Designing a minibinder against a DUF1801 domain-containing protein

The target, a DUF1801 domain-containing protein from Ornithinimicrobium, is modelled with this sequence: MAQEETLSAAEKKAVRERARELKASQKKEKLEQALFAAIEEMPETEQKIARKVHEIVTRVAPQLTAKTWYGMPAYANENGKVVVYFQGASKFEARYSTIGFDEAAQLDEGSMWPTSWALTKLTAADAKRVAGLVRRATGEE

The starting binder has 75 residues: NLEKKMEIIKKMFGPNFDPDDDDDNDEDAELLKIIKDLLVDPSDRSKRKFKKYMRRLPPTLQRFFYRQVKKLLSQ

Here is the predicted structure of the unmutated complex.
């Protein structure tokens, strides 16, 4: 490295930008690790569904931040608002698991639309439907 | 014992949840504080604040947290 050269204004800006990028990456990884820890607390059958949902959301909506939300895997927009979440049946004492869309999800259609779906398994057809819902919920169609 | 009750409710937010971390989970930390205040002083005001917050959640989460808080208050 050229040790005696002073950094230009452009070079100083680049260093600051790199530092911000590194911090953002570390925060994203930390939040995602918390999501995986929440999944690992689930029974094996629910873990399988939650991991498939995670794969779908990160593939079709990579702009969403993977995190936990009230102890659930969730995916938030740039404003930190949850768009989609997965509620495991066992922890939440429910008869079935749920994939749900919160108020930031752009699923509006007419005067009435569904916002959550019951899941007991995730078939290939279900996965395709979830992918479509996630794309639509983020305003991507 | 409040300390044990708080450990129980913190675990509901996930094994890695840190309410003092400014970088994430602001909503979770807000709910945790509301529950703590209710456990410390189960006044009408604390109960109303908890009820008002619950209306922001999906119905199945509301049911779950009402049940957990009721259990903790009865101990």
């Amino acid at each position: 490295m050229a040790q005696e050269e002073t950094l230009s204004a452009a070079e100083k800006k680049a260093v600051r930008e790199r530092a911000r990028e590194l911090k953002a990456s570390q925060k994203k990884e930390k939040l995602e690790q918390a999501l995986f820890a929440a999944i690992e607390e689930m029974p094996e059958t629910e873990q399988k569904i939650a991991r498939k949902v995670h794969e779908i959301v990160t593939r079709v909506a990579p702009q969403l931040t993977a995190k936990t939300w009230y102890g659930m895997p969730a995916y938030a927009n740039e404003n930190g608002k949850v768009v989609v979440y997965f509620q495991g049946a066992s922890k939440f004492e429910a008869r079935y698991s749920t994939i749900g869309f919160d108020e930031a999800a752009q699923l509006d259609e007419g005067s009435m639309w569904p916002t959550s779906w019951a899941l007991t398994k995730l078939t290939a057809a279900d996965a395709k439907r979830v992918a479509g819902l996630v794309r639509r919920a983020t305003g991507e169609e | 014992n409040l300390e044990k009750k708080m450990e129980i409710i913190k675990k509901m937010f996930g094994p890695n949840f840190d309410p003092d971390d400014d970088d994430d989970n602001d909503e979770d930390a807000e709910l945790l504080k509301i529950i703590k205040d209710l456990l410390v002083d189960p006044s009408d005001r604390s109960k109303r604040k908890f009820k008002k917050y619950m209306r922001r959640l999906p119905p199945t989460l509301q049911r779950f947290f009402y049940r957990q808080v009721k259990k903790l208050l009865s101990q």

The site on the target includes a helical stretch from Lys27 to Glu41, a hydrophobic patch of Trp69, Tyr70, Met72 and Tyr85, and nearby Gln87, Lys91, Phe92 and Glu93. All structures and binding effects here are computed and would need confirming by experiment. Each mutant carries binder substitutions made on the running best, initially the starting design.

Binder Met12 makes a backbone hydrogen bond to target Lys91, and Pro15 rests on target Ala37 and Glu41. Would Met12Asp + Pro15Phe make the binder better?

Result: Probably not; it looks far worse. Phe15 lies against target Tyr70, which binder Phe13 no longer covers, and the hydrogen bond disappears. Losing the rigid proline may let the loop rearrange.

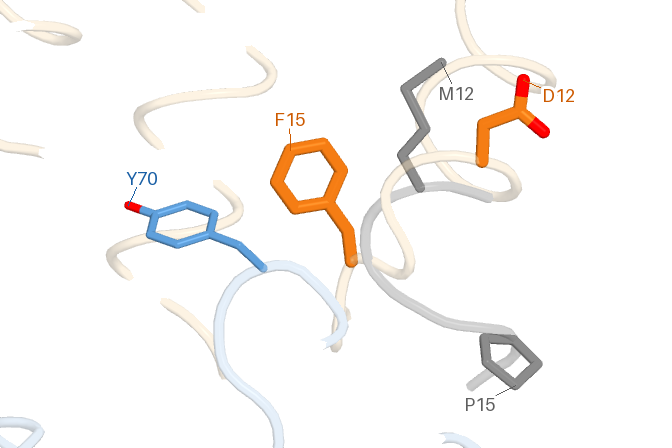
Met12Asp + Pro15Phe near target Tyr70, with the old binder overlaid on the new pose, old side chains gray, new ones orange and target residues blue. In every panel, a dashed line is a polar contact in that particular model; a bond that most other predictions lack is treated as absent in the text.

Binder Tyr53 lies against target Tyr70 and hydrogen-bonds to it, while Thr60 hydrogen-bonds to target Gln87. Is Tyr53Ile + Thr60Asn worth synthesizing for tighter binding?

Result: Probably not; predicted binding looks unchanged. Ile53 has no lasting contact and Asn60 only grazes the target, suggesting that neither hydrogen bond is essential.

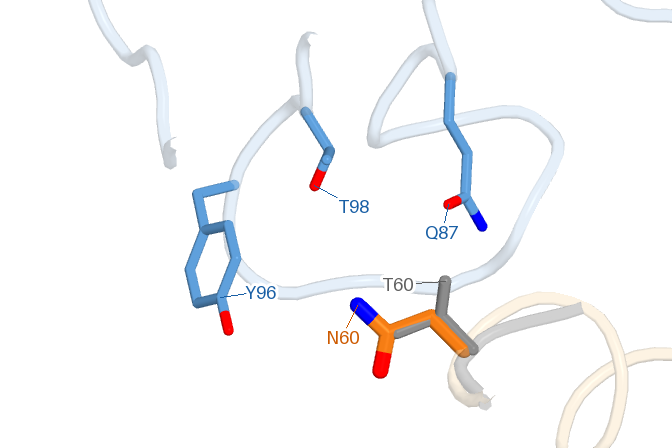
Thr60Asn with target Gln87, Tyr96 and Thr98.

Binder Tyr53 and Leu57 both touch target Tyr70. If Tyr53His + Leu57Val were made, would binding suffer?

Result: No, it is predicted to improve, and this becomes the running best. His53 keeps the hydrogen bond and Val57 the packing. Smaller side chains may fit around the target ring more comfortably, though their separate effects are unknown.

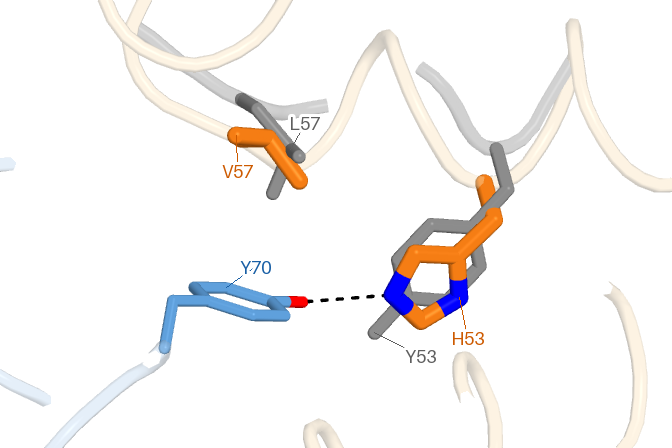
Tyr53His + Leu57Val beside target Tyr70.

Binder Leu31 meets target Tyr70, Arg56 brushes target Trp69, and Phe64 covers target Phe92 and Glu93. Would Leu31Tyr + Arg56Leu + Phe64Glu improve the binder?

Result: Probably not; it looks much worse. Tyr31 and Glu64 keep their aromatic partners, but binder Arg67 and Gln68 lose their bonds to target Glu93. The new carboxylate may repel that glutamate, or the bulkier Tyr31 may crowd the interface.

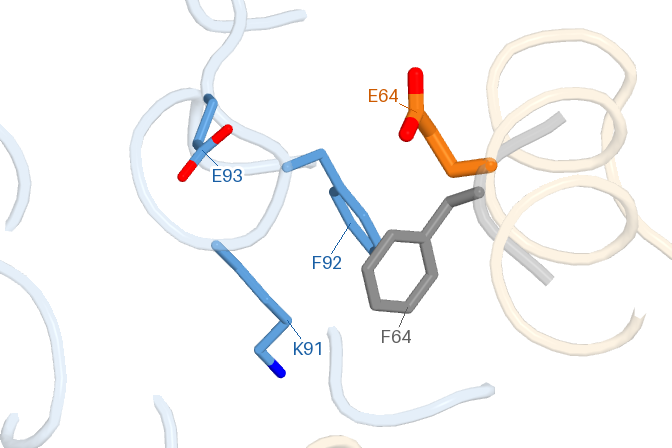
Phe64Glu with target Lys91, Phe92 and Glu93.

Binder Glu27 hydrogen-bonds to target Trp69, Pro58 sits on target Trp69 and Tyr85, and Leu61 nestles among target Tyr70, Met72 and Phe92. Is Glu27Tyr + Pro58Ala + Leu61Glu worth making?

Result: No, it is predicted to bind far worse. The binder cannot be placed reliably, so its contacts are unknown. Burying a charge at position 61 is one plausible cause.

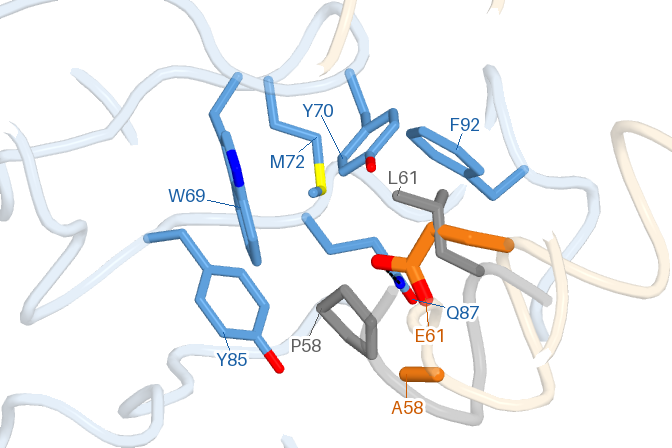
Pro58Ala + Leu61Glu with target Trp69, Tyr70, Met72, Tyr85 and Phe92.

Binder Asp28 hydrogen-bonds to the backbone of target Tyr70, Leu61 occupies the hydrophobic patch, and Arg67 forms a salt bridge with target Glu93. Would binding suffer with Asp28Glu + Leu61Met + Arg67Glu?

Result: Yes, predicted binding falls sharply. Glu28 and Met61 keep similar contacts, but the salt bridge is gone. The charge reversal is a likely contributor, although the two longer side chains could also fit poorly.

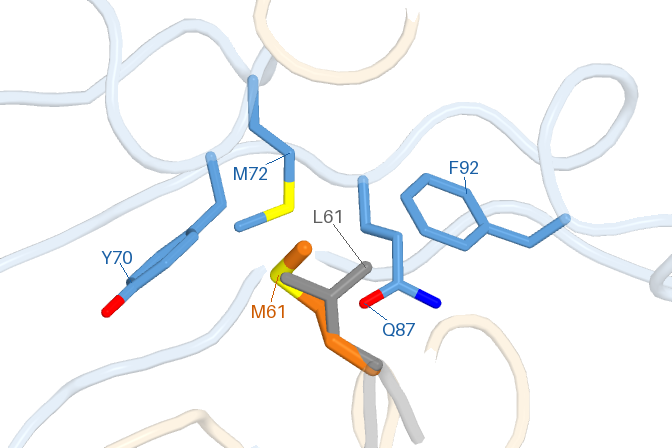
Leu61Met with target Tyr70, Met72, Gln87 and Phe92.

Binder Asn16 skims target Gln33, Ala34 and Ala37, Thr60 bonds to target Gln87, and Leu61 touches target Tyr70, Met72 and Phe92. Would Asn16Leu + Thr60Gly + Leu61Ala make a better binder?

Result: Probably, yes, and it becomes the running best. Leu16 settles onto those three helix residues, whose alanines suit a nonpolar partner. Ala61 touches target Phe92 and hydrogen-bonds through its backbone to target Gln87, while binder Pro58 reaches target Met72. Trimming positions 60 and 61 may allow a closer approach, but no single substitution can take the credit.

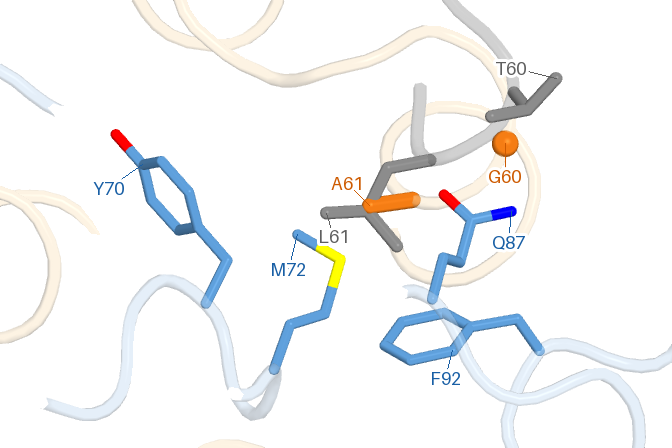
Thr60Gly + Leu61Ala with target Tyr70, Met72, Gln87 and Phe92.

Binder Asn25 lightly touches target Leu31, Lys67 and Thr68, and Glu27 hydrogen-bonds to target Trp69. Is Asn25Asp + Glu27Asp worth synthesizing?

Result: Probably not; modelled binding is about the same. Asp27 keeps the bond and adds contact with target Tyr70, while binder Asp24 and Asp25 lose their contacts. Either acid seems to serve at position 27.

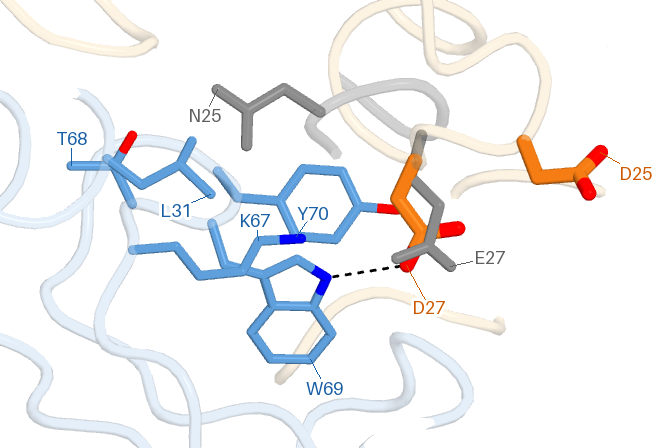
Asn25Asp + Glu27Asp with target Leu31, Lys67, Thr68, Trp69 and Tyr70.

Binder Phe13 leans on target Tyr70, and Gln68 now only grazes target Glu93. Would Phe13Asp + Gln68His hurt binding?

Result: Yes, the predicted loss is large. Asp13 scarcely reaches the target, and His68 makes no stable contact. The likelier cause is a charge replacing a hydrophobic ring beside target Tyr70, since carboxylates are costly to shield from water.

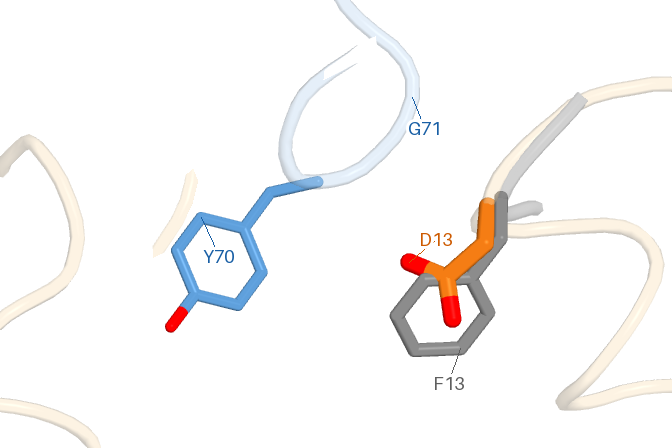
Phe13Asp beside target Tyr70 and Gly71.

Binder Asn25 has only glancing contacts, and Lys71 has none that persist. Would Asn25Asp + Lys71Arg make the binder better?

Result: Probably not; it looks unchanged. Neither new residue engages the target. Binder Asp24 again lets go of target Leu31 and Lys67, suggesting that those contacts matter little.

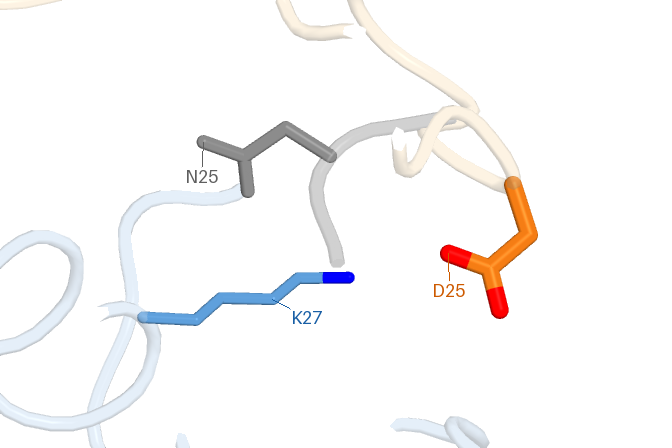
Asn25Asp near target Lys27, with the old binder overlaid on the new pose.

Binder Met12 bonds through its backbone to target Lys91, and Leu16 lies on target Gln33, Ala34 and Ala37. Is Met12Leu + Leu16Met worth making for tighter binding?

Result: Probably not; computed binding stays level. Both sets of contacts survive, as one might expect when similar nonpolar side chains are exchanged.

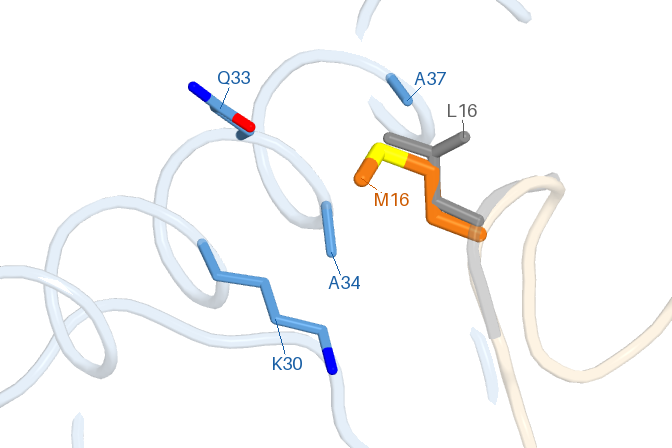
Leu16Met with target Lys30, Gln33, Ala34 and Ala37.

Binder Ala29 and Gln62 have no regular target partners, whereas Phe64 rests against target Lys91 and Phe92. If Ala29Lys + Gln62Ala + Phe64Gly were made, would binding suffer?

Result: No, it is expected to hold steady. Lys29 and Ala62 stay off the interface, Gly64 hardly reaches target Phe92, and binder Ala61 gains contact with target Met72. The ring at position 64 appears dispensable here.

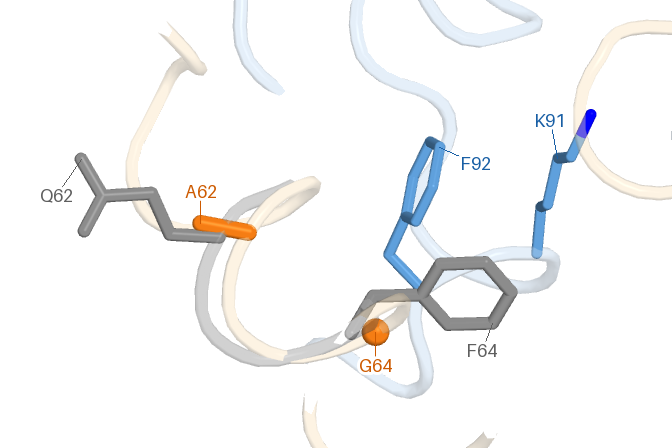
Gln62Ala + Phe64Gly with target Lys91 and Phe92.

Binder Phe13 and Phe65 both contact target Tyr70, while Leu16 lies on the target helix. Would Phe13Leu + Leu16Tyr + Phe65Asn improve the binder?

Result: Probably not; it looks far worse. Leu13 and Tyr16 retain their partners, but Asn65 loses touch with target Tyr70. A polar gap in the nonpolar lining around that ring may be responsible, though the other substitutions could contribute.

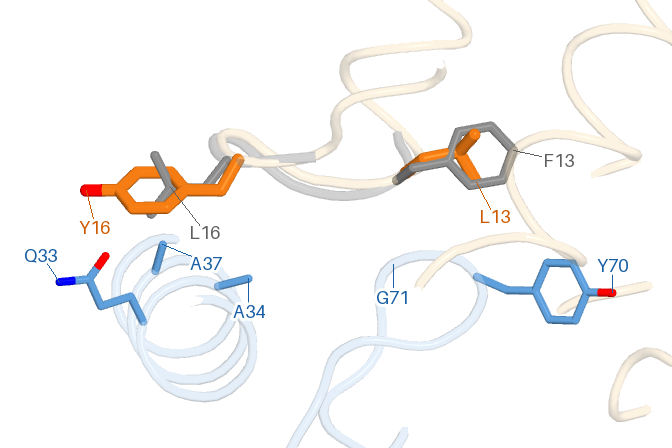
Phe13Leu + Leu16Tyr with target Gln33, Ala34, Ala37, Tyr70 and Gly71.

Binder Pro15 touches target Ala37 and Glu41, Ala61 meets target Gln87 and Phe92, and Arg67 pairs with target Glu93. Is Pro15His + Ala61Met + Arg67Phe worth synthesizing?

Result: No, predicted binding is much weaker. His15 hydrogen-bonds to target Glu41 and Met61 touches more of the hydrophobic patch, but the salt bridge and the backbone bond to target Gln87 vanish. The added contacts apparently cannot repay those losses.

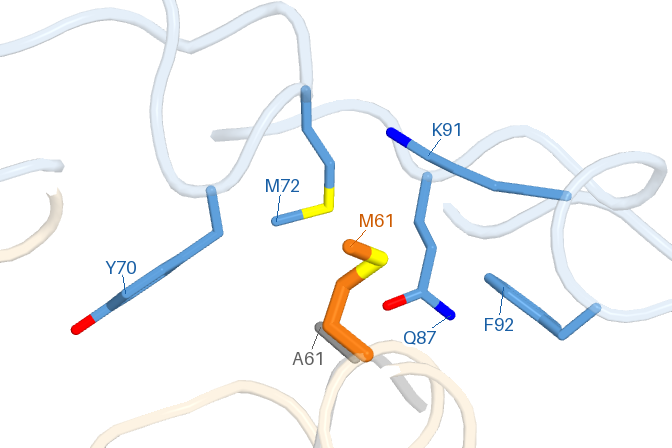
Ala61Met with target Tyr70, Met72, Gln87, Lys91 and Phe92.

Binder Pro15 sits on the target helix, where Asp21 and Asp22 brush target Lys30 and Leu31, respectively. Would Pro15Ala + Asp21Lys + Asp22Leu weaken binding?

Result: No, it is predicted to hold steady. Lys21 and Leu22 remain peripheral. Ala15 makes a backbone hydrogen bond to target Glu41, and binder Asp26 pairs with target Lys67. These gains may offset losses that include binder Phe13's contact with target Tyr70.

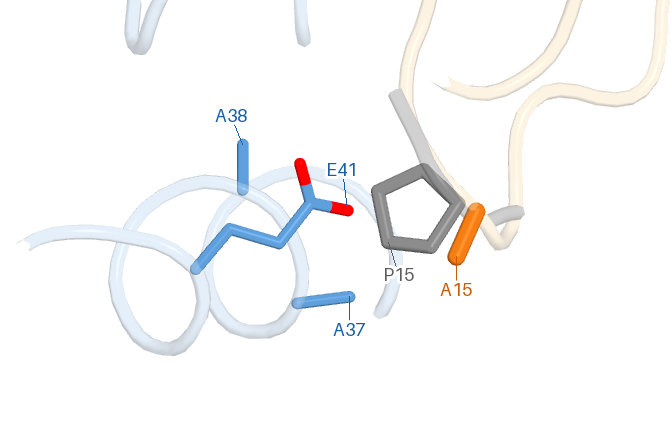
Pro15Ala with target Ala37, Ala38 and Glu41.

Binder Glu27 hydrogen-bonds to target Trp69, while Asp28 touches that residue and bonds to the backbone of target Tyr70. Would Glu27Asp + Asp28Ser make the binder better?

Result: Probably not; it looks about the same. Both hydrogen bonds persist, although Ser28 packs less. Position 28 may need a hydrogen-bonding group more than a charge.

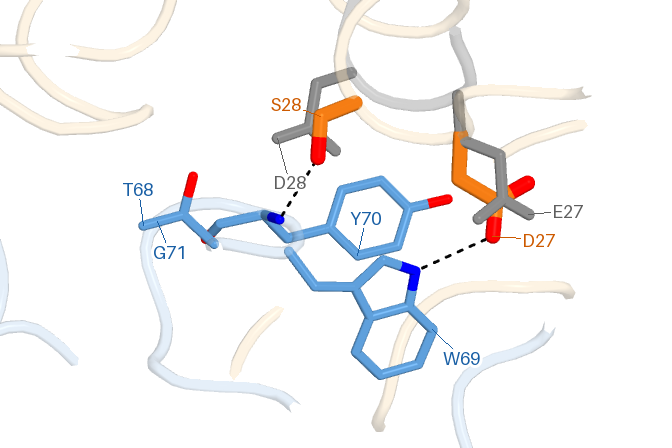
Glu27Asp + Asp28Ser with target Thr68, Trp69, Tyr70 and Gly71.

The best design overall carries Asn16Leu + Tyr53His + Leu57Val + Thr60Gly + Leu61Ala. It is predicted to bind better than the start, with a confidently modelled interface.

Its sequence is: NLEKKMEIIKKMFGPLFDPDDDDDNDEDAELLKIIKDLLVDPSDRSKRKFKKHMRRVPPGAQRFFYRQVKKLLSQ

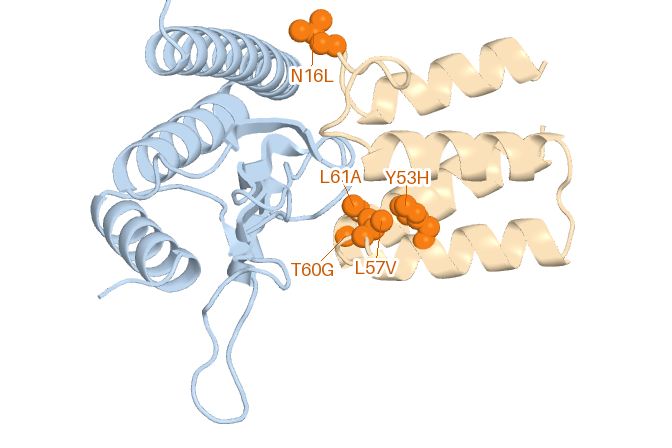
The final complex, with the target pale blue, the binder pale orange and side chains that differ from the start as orange spheres.

The predictions favor a binder that surrounds target Tyr70 with nonpolar side chains, here Phe13, Leu31, Val57 and Phe65, alongside His53. Binder positions 27 and 28 supply hydrogen bonds to target Trp69 and the Tyr70 backbone, and tolerate shorter polar residues. Binder Pro58 covers target Trp69, Met72 and Tyr85.

They also favor leucine or methionine at binder position 16 against the target helix, small residues at 60 and 61 near target Gln87, and Arg67 opposite target Glu93. Removing that arginine and placing methionine at 61 occur only together, so either may be harmful. The models argue against acids at binder positions 13, 61 and 64 and a polar residue at 65, though each warning comes from a mutant with several substitutions.